Reading a nanobody interface on a response regulator

The surface our nanobody covers is a short loop between two helices, with greasy side chains in the middle and charged and polar ones around them. It belongs to a response regulator transcription factor from Actinomycetes, and the sequence may represent just one domain. Every structure and every effect on binding here comes from computation, and none from measurement.

Target: MVLDPEVAAALVQAPRATSGPLDSLTARETDVLRLMAEGRSNAAIADTLFLSGGTVEKHVTAVFTKLGLEATPNENRRVLAVLRFLAD

Starting nanobody: QVQLQESGGGLVQAGGSLRLSCAASGSVISRNPTGWYRQAPGKEREFVAAIHSDGDTDYADSVKGRFTISRDNAKNTVYLQMNSLKPEDTAVYYCAVRPPLSIDLQYWGQGTQVTVSS

Computed backbone of the complex, before any changes:
């Protein structure tokens, strides 16, 4: 199989900077989302990160907002956020 | 093998102040999240305050504006200044550190009693 030189270069290049929805998250918001993707409750996240429960809730809400996830009766924002984290 | 020593607890009248200290072995406090938790009789242990390696702080809503956490890296010590104390603040106060190598690993001190009389 002969690869196009441009495709081959893309496959071997170092990771590129991208401007995706996850790039707008702060370091703390990213830590919160990562722990959500590990299946941790907000209480467990708070304990792990040495944060108050209120601060974790604010970070969770900020993650939803930055990912464009609206509160709707038909969708679970937490699940959608985790799926986007795992796809990126 | 982190060793934590709390001090500064005691009996104080409502409206009074105390300053708790948590001295740690090594350079642990400057590099790791360090915080205070408390446990009153018959209640679950609750978060009070934390200071993170970047110097950011967080407080439980019940203590905001009254308690201040601070750090002295040269002394490897974290302080909790507690002002305007209320009987509801009566608890054993624990210092805790979370080393960066394990999310689930925490080191705890033995605790210091704070009693606020009305």
């Amino acid at each position: 199989m002969v690869l196009d030189p441009e495709v081959a270069a893309a496959l071997v290049q170092a990771p590129r900077a991208t401007s995706g929805p996850l790039d707008s998250l702060t370091a703390r918001e990213t830590d919160v989302l990562r722990l959500m993707a590990e299946g941790r409750s907000n209480a467990a996240i708070a304990d792990t990160l040495f944060l108050s429960g209120g601060t974790v809730e604010k970070h969770v809400t900020a993650v939803f907002t930055k990912l464009g996830l609206e509160a709707t009766p038909n969708e679970n924002r937490r699940v959608l956020a985790v799926l986007r984290f795992l796809a990126d | 093998q982190v060793q934590l020593q709390e001090s500064g607890g005691g009996l104080v009248q409502a409206g009074g102040s105390l300053r708790l200290s948590c001295a740690a072995s090594g350079s642990v406090i400057s590099r790791n999240p360090t915080g205070w938790y408390r446990q009153a009789p018959g209640k679950e242990r609750e978060f009070v305050a934390a200071i993170h390696s970047d110097g950011d702080t967080d407080y439980a809503d019940s203590v905001k504006g009254r308690f201040t956490i601070s750090r002295d890296n040269a002394k490897n010590t974290v302080y909790l200044q507690m002002n305007s104390l209320k009987p509801e603040d009566t608890a054993v106060y624990y210092c805790a550190v979370r080393p960066p190598l394990s999310i689930d690993l925490q080191y705890w001190g033995q605790g210091t009693q704070v009693t606020v009389s009305s």

Numbering runs sequentially along each chain, with no antibody scheme. On the target, the loop carries Phe50, Leu51 and Ser52, with Asp47, Thr48 and Leu49 in the helix before it and Thr55 in the helix after. Arg28 and Arg40 lie nearby. All substitutions are in the binder, and each design is built on and compared with the best so far, the incumbent.

Q: Binder Ala50, in CDR2, rests against target Phe50. In short, what is the expected effect of Ala50→Asn on binding?

A: It is expected to diminish binding greatly. The variant finds no dependable way to sit on the target. A larger, polar amide probably crowds a space that suits a methyl group beside an aromatic ring.

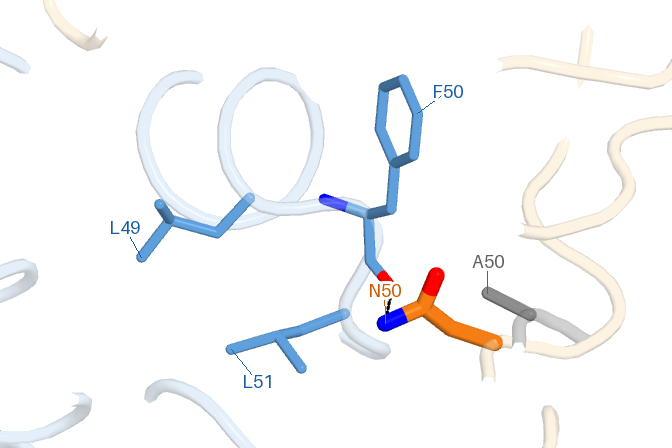
Ala50→Asn beside target Leu49, Phe50 and Leu51, with the old side chain gray, the new one orange and the target's residues blue. Here and below, any dashes link polar atoms that lie close in one sampled model; the discussion ignores those that don't recur across predictions.

Q: Asp56, in CDR2, only grazes target Arg28. How is predicted binding affected by Asp56→Glu?

A: It isn't, really, and the starting design stays. The longer acid makes no lasting contact with the target, and it presumably has little to lose here.

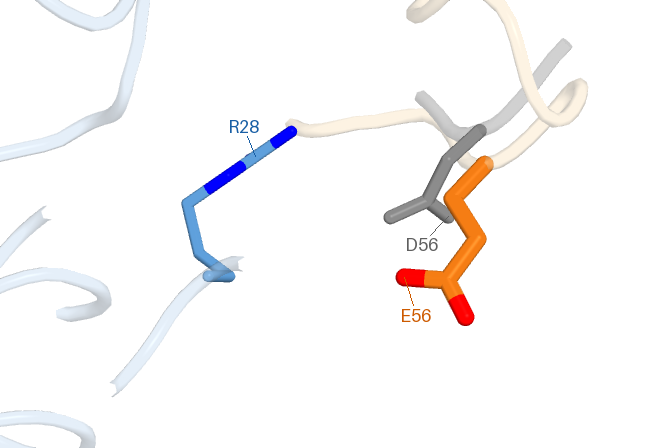
Asp56→Glu with target Arg28.

Q: In CDR3, Leu101 has no stable target contact, while Gln106 hydrogen bonds to the backbone of target Asp47 and lies against Phe50. Would Leu101→Arg with Gln106→Arg likely compromise the binder's hold?

A: Unlikely; the hold would probably tighten, and this design becomes the incumbent. Arg106 keeps the glutamine's contacts, and it also leans on Asp47 and forms a salt bridge with it. Arg101 makes no stable contact. The new charge pair is a plausible explanation, but the substitutions arrive together, so neither can claim the gain alone.

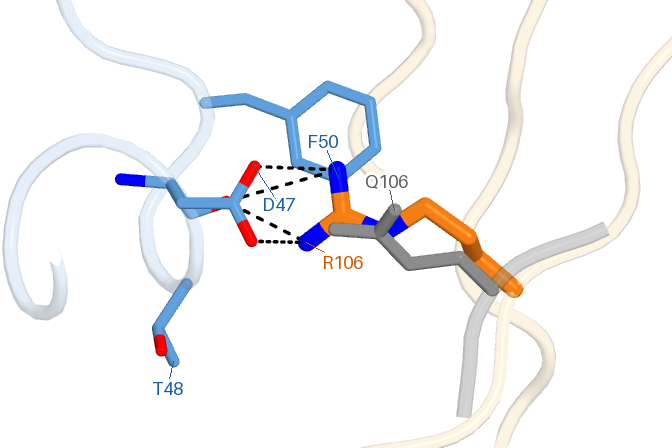
Gln106→Arg with target Asp47, Thr48 and Phe50.

Q: His52, in CDR2, lies against target Phe50 and hydrogen bonds to its backbone. Relative to the incumbent, is the His52→Phe variant a tighter or a looser binder?

A: Looser, by prediction, so it is set aside. The phenyl ring touches target Arg28, Phe50 and Leu51 but cannot make the hydrogen bond. Binder Asp56 now meets Arg28, while Arg106 stops leaning on Asp47. In this setting, the added contacts may not repay the lost ones.

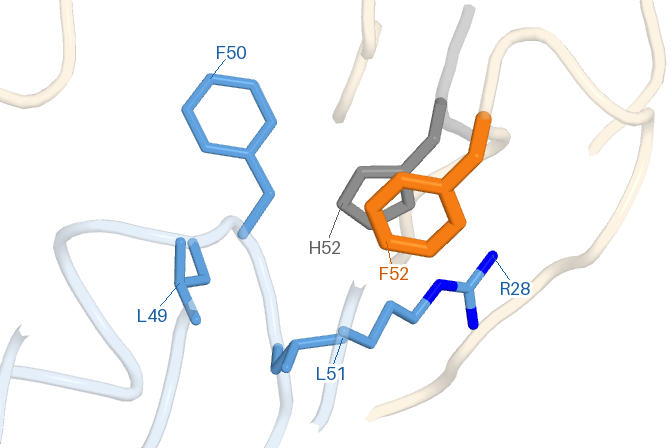
His52→Phe among target Arg28, Leu49, Phe50 and Leu51.

Q: Pro99, in CDR3, has no lasting contact with the target. What is the expected effect of Pro99→His?

A: It is expected to enhance binding greatly, and we have a new incumbent, carrying Arg101 and Arg106 along with His99. The histidine makes no lasting contact either, so its own contacts do not explain the gain. Proline restricts the backbone, and removing it may let CDR3 settle differently. In this model, binder His52 also reaches target Arg28, and Asp56 forms a salt bridge with that arginine.

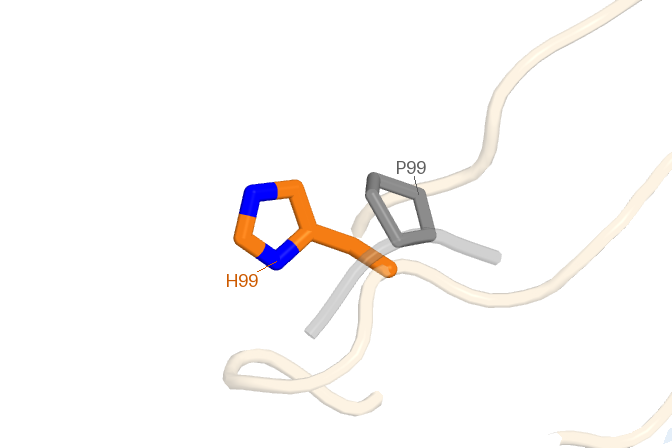
Pro99→His, with no target residue near enough to be drawn.

Q: Asp58, in CDR2, hydrogen bonds to the backbone and side chain of target Ser52 and to Thr55, which it also rests against. How is predicted binding affected by Asp58→Leu?

A: Negatively, and by a lot. No reliable bound arrangement emerges, and the incumbent stays. Leucine is roughly the shape of aspartate but cannot accept hydrogen bonds, so it probably leaves those polar target groups without a partner.

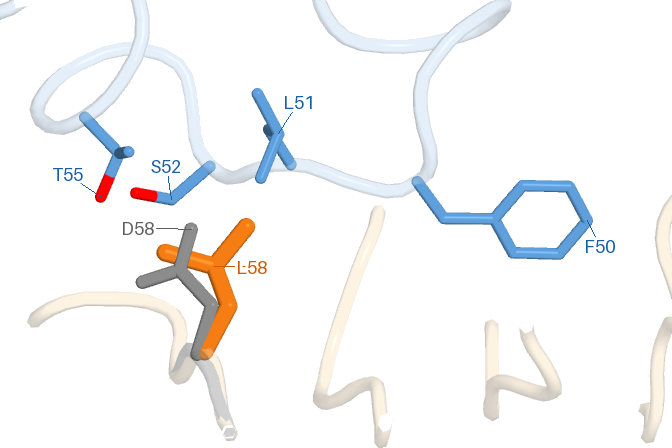
Asp58→Leu, laid onto the earlier design's pose, with target Phe50, Leu51, Ser52 and Thr55.

Q: Take Asp58 again, bonded to Ser52 and Thr55, along with CDR3's Ile103, which nestles against target Thr48 and Leu49. Would Asp58→Tyr with Ile103→Val likely compromise the hold?

A: Yes, likely compromising it severely. Tyr58 lies against target Leu51 and Thr55 and hydrogen bonds to Arg28, but the bonds to Ser52 and Thr55 are gone. The shorter Val103 only brushes Thr48. Binder His52 gains a hydrogen bond to Arg28 and contact with Leu51, which does not rescue the design. Either substitution could contribute, though Asp58→Leu has already cast suspicion on losing the aspartate.

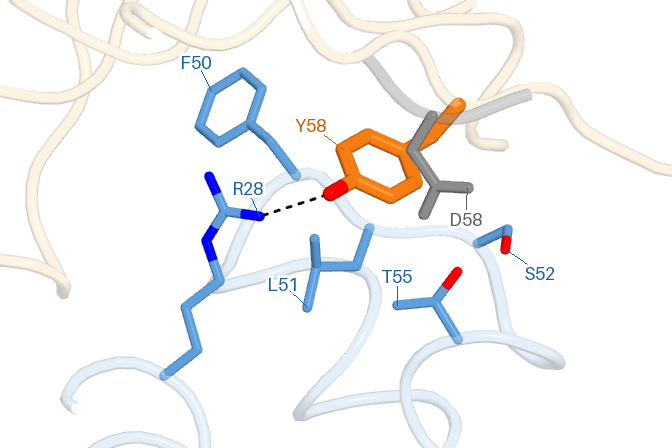
Asp58→Tyr among target Arg28, Phe50, Leu51, Ser52 and Thr55.

Q: Thr34, in CDR1, just brushes target Phe50, and Arg98, in CDR3, rests against it. Is the variant with Thr34→Tyr and Arg98→Pro a tighter or a looser binder than the incumbent?

A: It is predicted to be looser, and we keep neither substitution. Tyr34 still only brushes Phe50 and Pro98 still rests against it, so the contacts offer no explanation. Proline may strain the loop, or tyrosine may crowd its neighbours; we cannot separate the two.

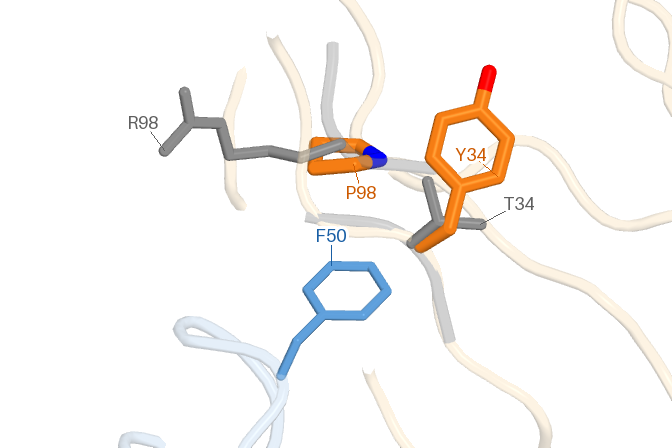
Arg98→Pro and Thr34→Tyr with target Phe50.

Q: Return to Asp58 and its hydrogen bonds to target Ser52 and Thr55. What is the expected effect of Asp58→Phe alone?

A: It is expected to diminish binding greatly. The ring contacts target Arg28, Leu51 and Thr55, and binder His52 trades contact with Arg28 for Leu51. Leucine, tyrosine and phenylalanine all give up the aspartate's hydrogen bonds, which suggests that nonpolar contact is a poor replacement for them.

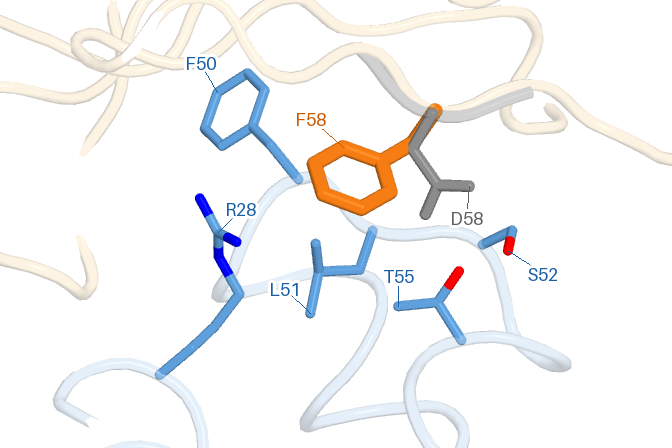
Asp58→Phe among target Arg28, Phe50, Leu51, Ser52 and Thr55.

Q: In the present incumbent, His52 touches target Arg28 and Phe50 and bonds to the Phe50 backbone. How is predicted binding affected by His52→Phe now?

A: It isn't, really, so histidine stays. The ring again meets Arg28, Phe50 and Leu51 without the hydrogen bond. The same substitution was predicted to cost binding before His99 arrived, so the value of that bond seems to depend on the rest of the binder.

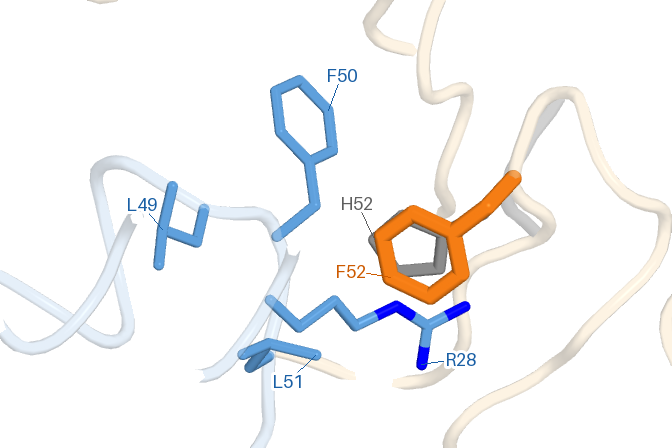
His52→Phe with target Arg28, Leu49, Phe50 and Leu51.

Q: Tyr59, in CDR2, makes only glancing contact with target Ser52. Would Tyr59→Ser likely compromise the hold?

A: Unlikely; the hold probably stays the same, as does the incumbent. Serine skims Ser52 much as tyrosine does, so the ring appears to add little to the interface.

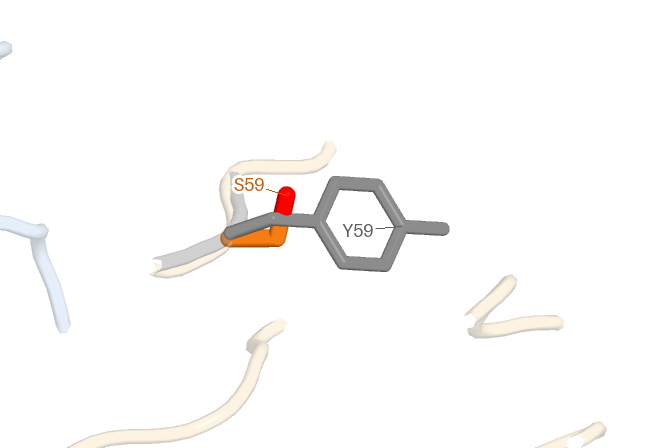
Tyr59→Ser, with no target residue close enough to be drawn.

Q: Asp54, in CDR2, hardly reaches target Arg28. Is the Asp54→Glu variant a tighter or a looser binder than the incumbent?

A: Neither; its predicted affinity is about the same, and it is not adopted. Glutamate forms no stable target contact. As at position 56, lengthening an acid near Arg28 does not by itself create a salt bridge.

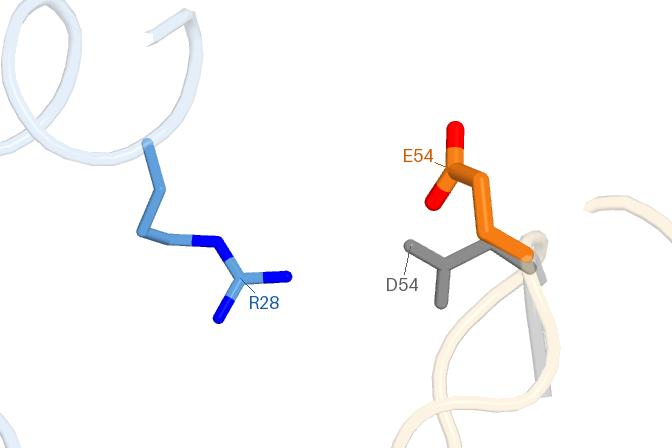
Asp54→Glu with target Arg28.

Q: Gly35, in CDR1, grazes target Phe50. Arg106 touches Phe50 too, and holds target Asp47 by close contact, a backbone hydrogen bond and a salt bridge. What is the expected effect of Gly35→Trp with Arg106→Asn?

A: It is expected to diminish binding greatly, with no trustworthy placement on the target. Tryptophan may fill space that Phe50 needs, while asparagine lacks arginine's reach and charge. Either could be responsible.

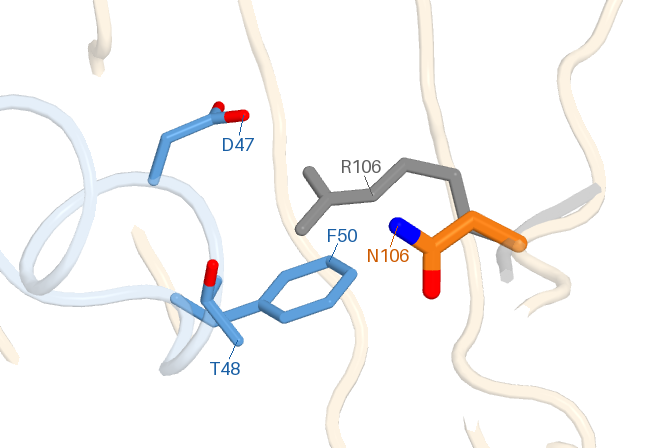
Arg106→Asn, laid onto the earlier design's pose, with target Asp47, Thr48 and Phe50.

Q: Ala96, at the base of CDR3, sits against target Phe50. How is predicted binding affected by Ala96→Pro?

A: Negatively, and strongly so. Pro96 only skims Phe50. Binder Arg106 loses its salt bridge and close contact with Asp47, while gaining a hydrogen bond to the Thr48 backbone, and His52 leaves Arg28. Such scattered changes suggest that proline distorts the backbone from which CDR3 rises.

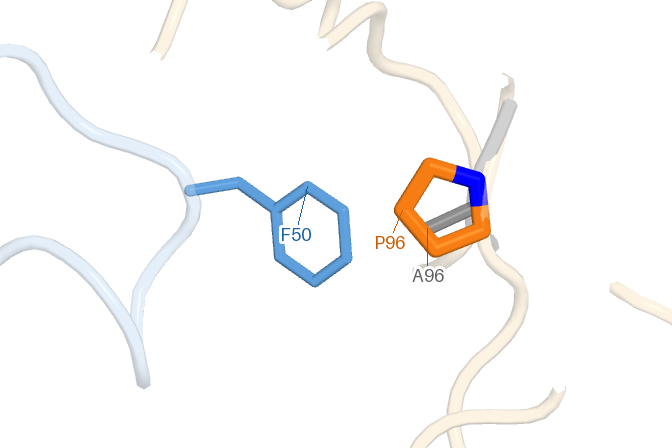
Ala96→Pro with target Phe50.

Q: His52 touches target Arg28 and Phe50 and bonds to the latter's backbone, while Asp56 has its salt bridge to Arg28. Would His52→Leu with Asp56→Tyr likely compromise the hold?

A: Unlikely; the hold probably stays about the same, and the incumbent remains. Leu52 lies against Phe50 and Tyr56 against target Leu51, while binder Ala96 loses touch with Phe50. The hydrogen bond and salt bridge both disappear, so they may be worth little here, or the new nonpolar contact may offset them.

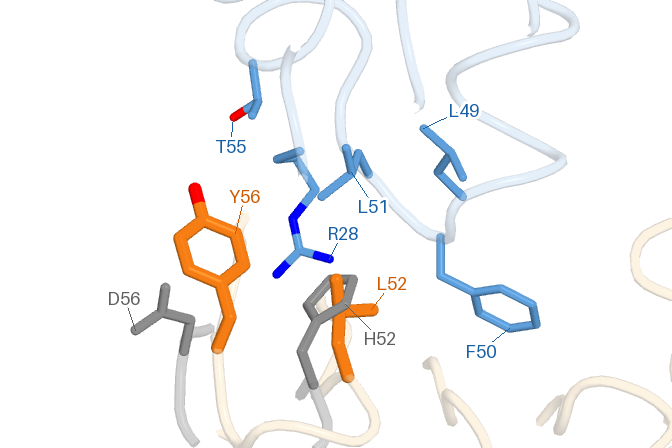
His52→Leu and Asp56→Tyr with target Arg28, Leu49, Phe50, Leu51 and Thr55.

Q: Arg106 lies along target Phe50 and Asp47, binding the aspartate through both its backbone and its charge. Is the Arg106→Trp variant a tighter or a looser binder than the incumbent?

A: Far looser, by prediction, and the model cannot place it with any assurance. A rigid, neutral indole cannot form the salt bridge. Glutamine, also neutral, did fit here in the starting design, so bulk and shape probably matter as well as charge.

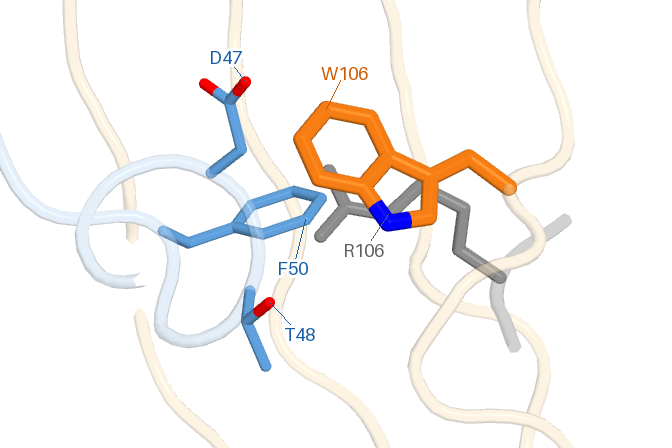
Arg106→Trp with target Asp47, Thr48 and Phe50.

Q: His52 contacts target Arg28 and Phe50, including that backbone bond, and Arg98 rests against Phe50. What is the expected effect of His52→Phe with Arg98→Gln?

A: It is expected to have essentially no effect, so the incumbent stands. Phe52 touches Arg28, Phe50 and Leu51. Gln98 keeps contact with Phe50 and hydrogen bonds to the Thr48 backbone, while Arg106 no longer leans on Asp47. Since His52→Phe alone is also neutral in this background, position 98 seems not to need its charge.

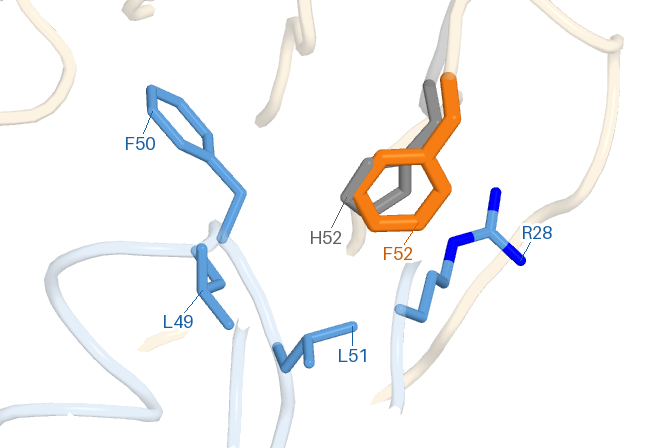
His52→Phe beside target Arg28, Leu49, Phe50 and Leu51.

The best design overall carries Pro99→His, Leu101→Arg and Gln106→Arg. It is predicted to bind far better than the start, with moderate confidence in the modelled interface.

Final nanobody: QVQLQESGGGLVQAGGSLRLSCAASGSVISRNPTGWYRQAPGKEREFVAAIHSDGDTDYADSVKGRFTISRDNAKNTVYLQMNSLKPEDTAVYYCAVRHPRSIDLRYWGQGTQVTVSS

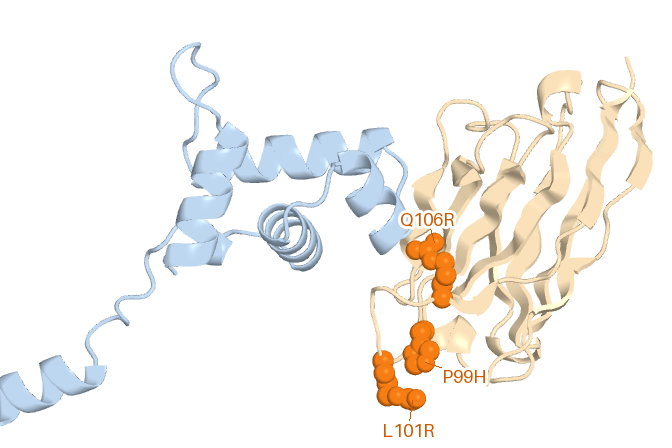
The whole final complex, with the target pale blue, the binder pale orange and the side chains that differ from the start as orange spheres.

What does this target want? The predictions favor a snug pocket around its Phe50, lined by binder Pro33, Tyr37, Phe47, Ala50, His52, Ala96, Arg98 and Arg106. They favor keeping the small alanines at 50 and 96, and avoiding asparagine at the first and proline at the second.

On one side of that pocket, they favor aspartate at binder position 58, hydrogen bonded to target Ser52 and Thr55, over nonpolar or aromatic replacements. On the other, they favor a long, flexible, positive side chain at 106 facing target Asp47, and argue against tryptophan there. Binder Ile103 covers target Thr48 and Leu49, and Asp104 pairs with Arg40, though neither is tested alone.

Binder positions 52, 54, 56 and 59 look more forgiving, with nothing gained from the replacements tried. Finally, the predictions favor histidine over proline at 99, so residues that make no lasting contact with the target deserve attention too.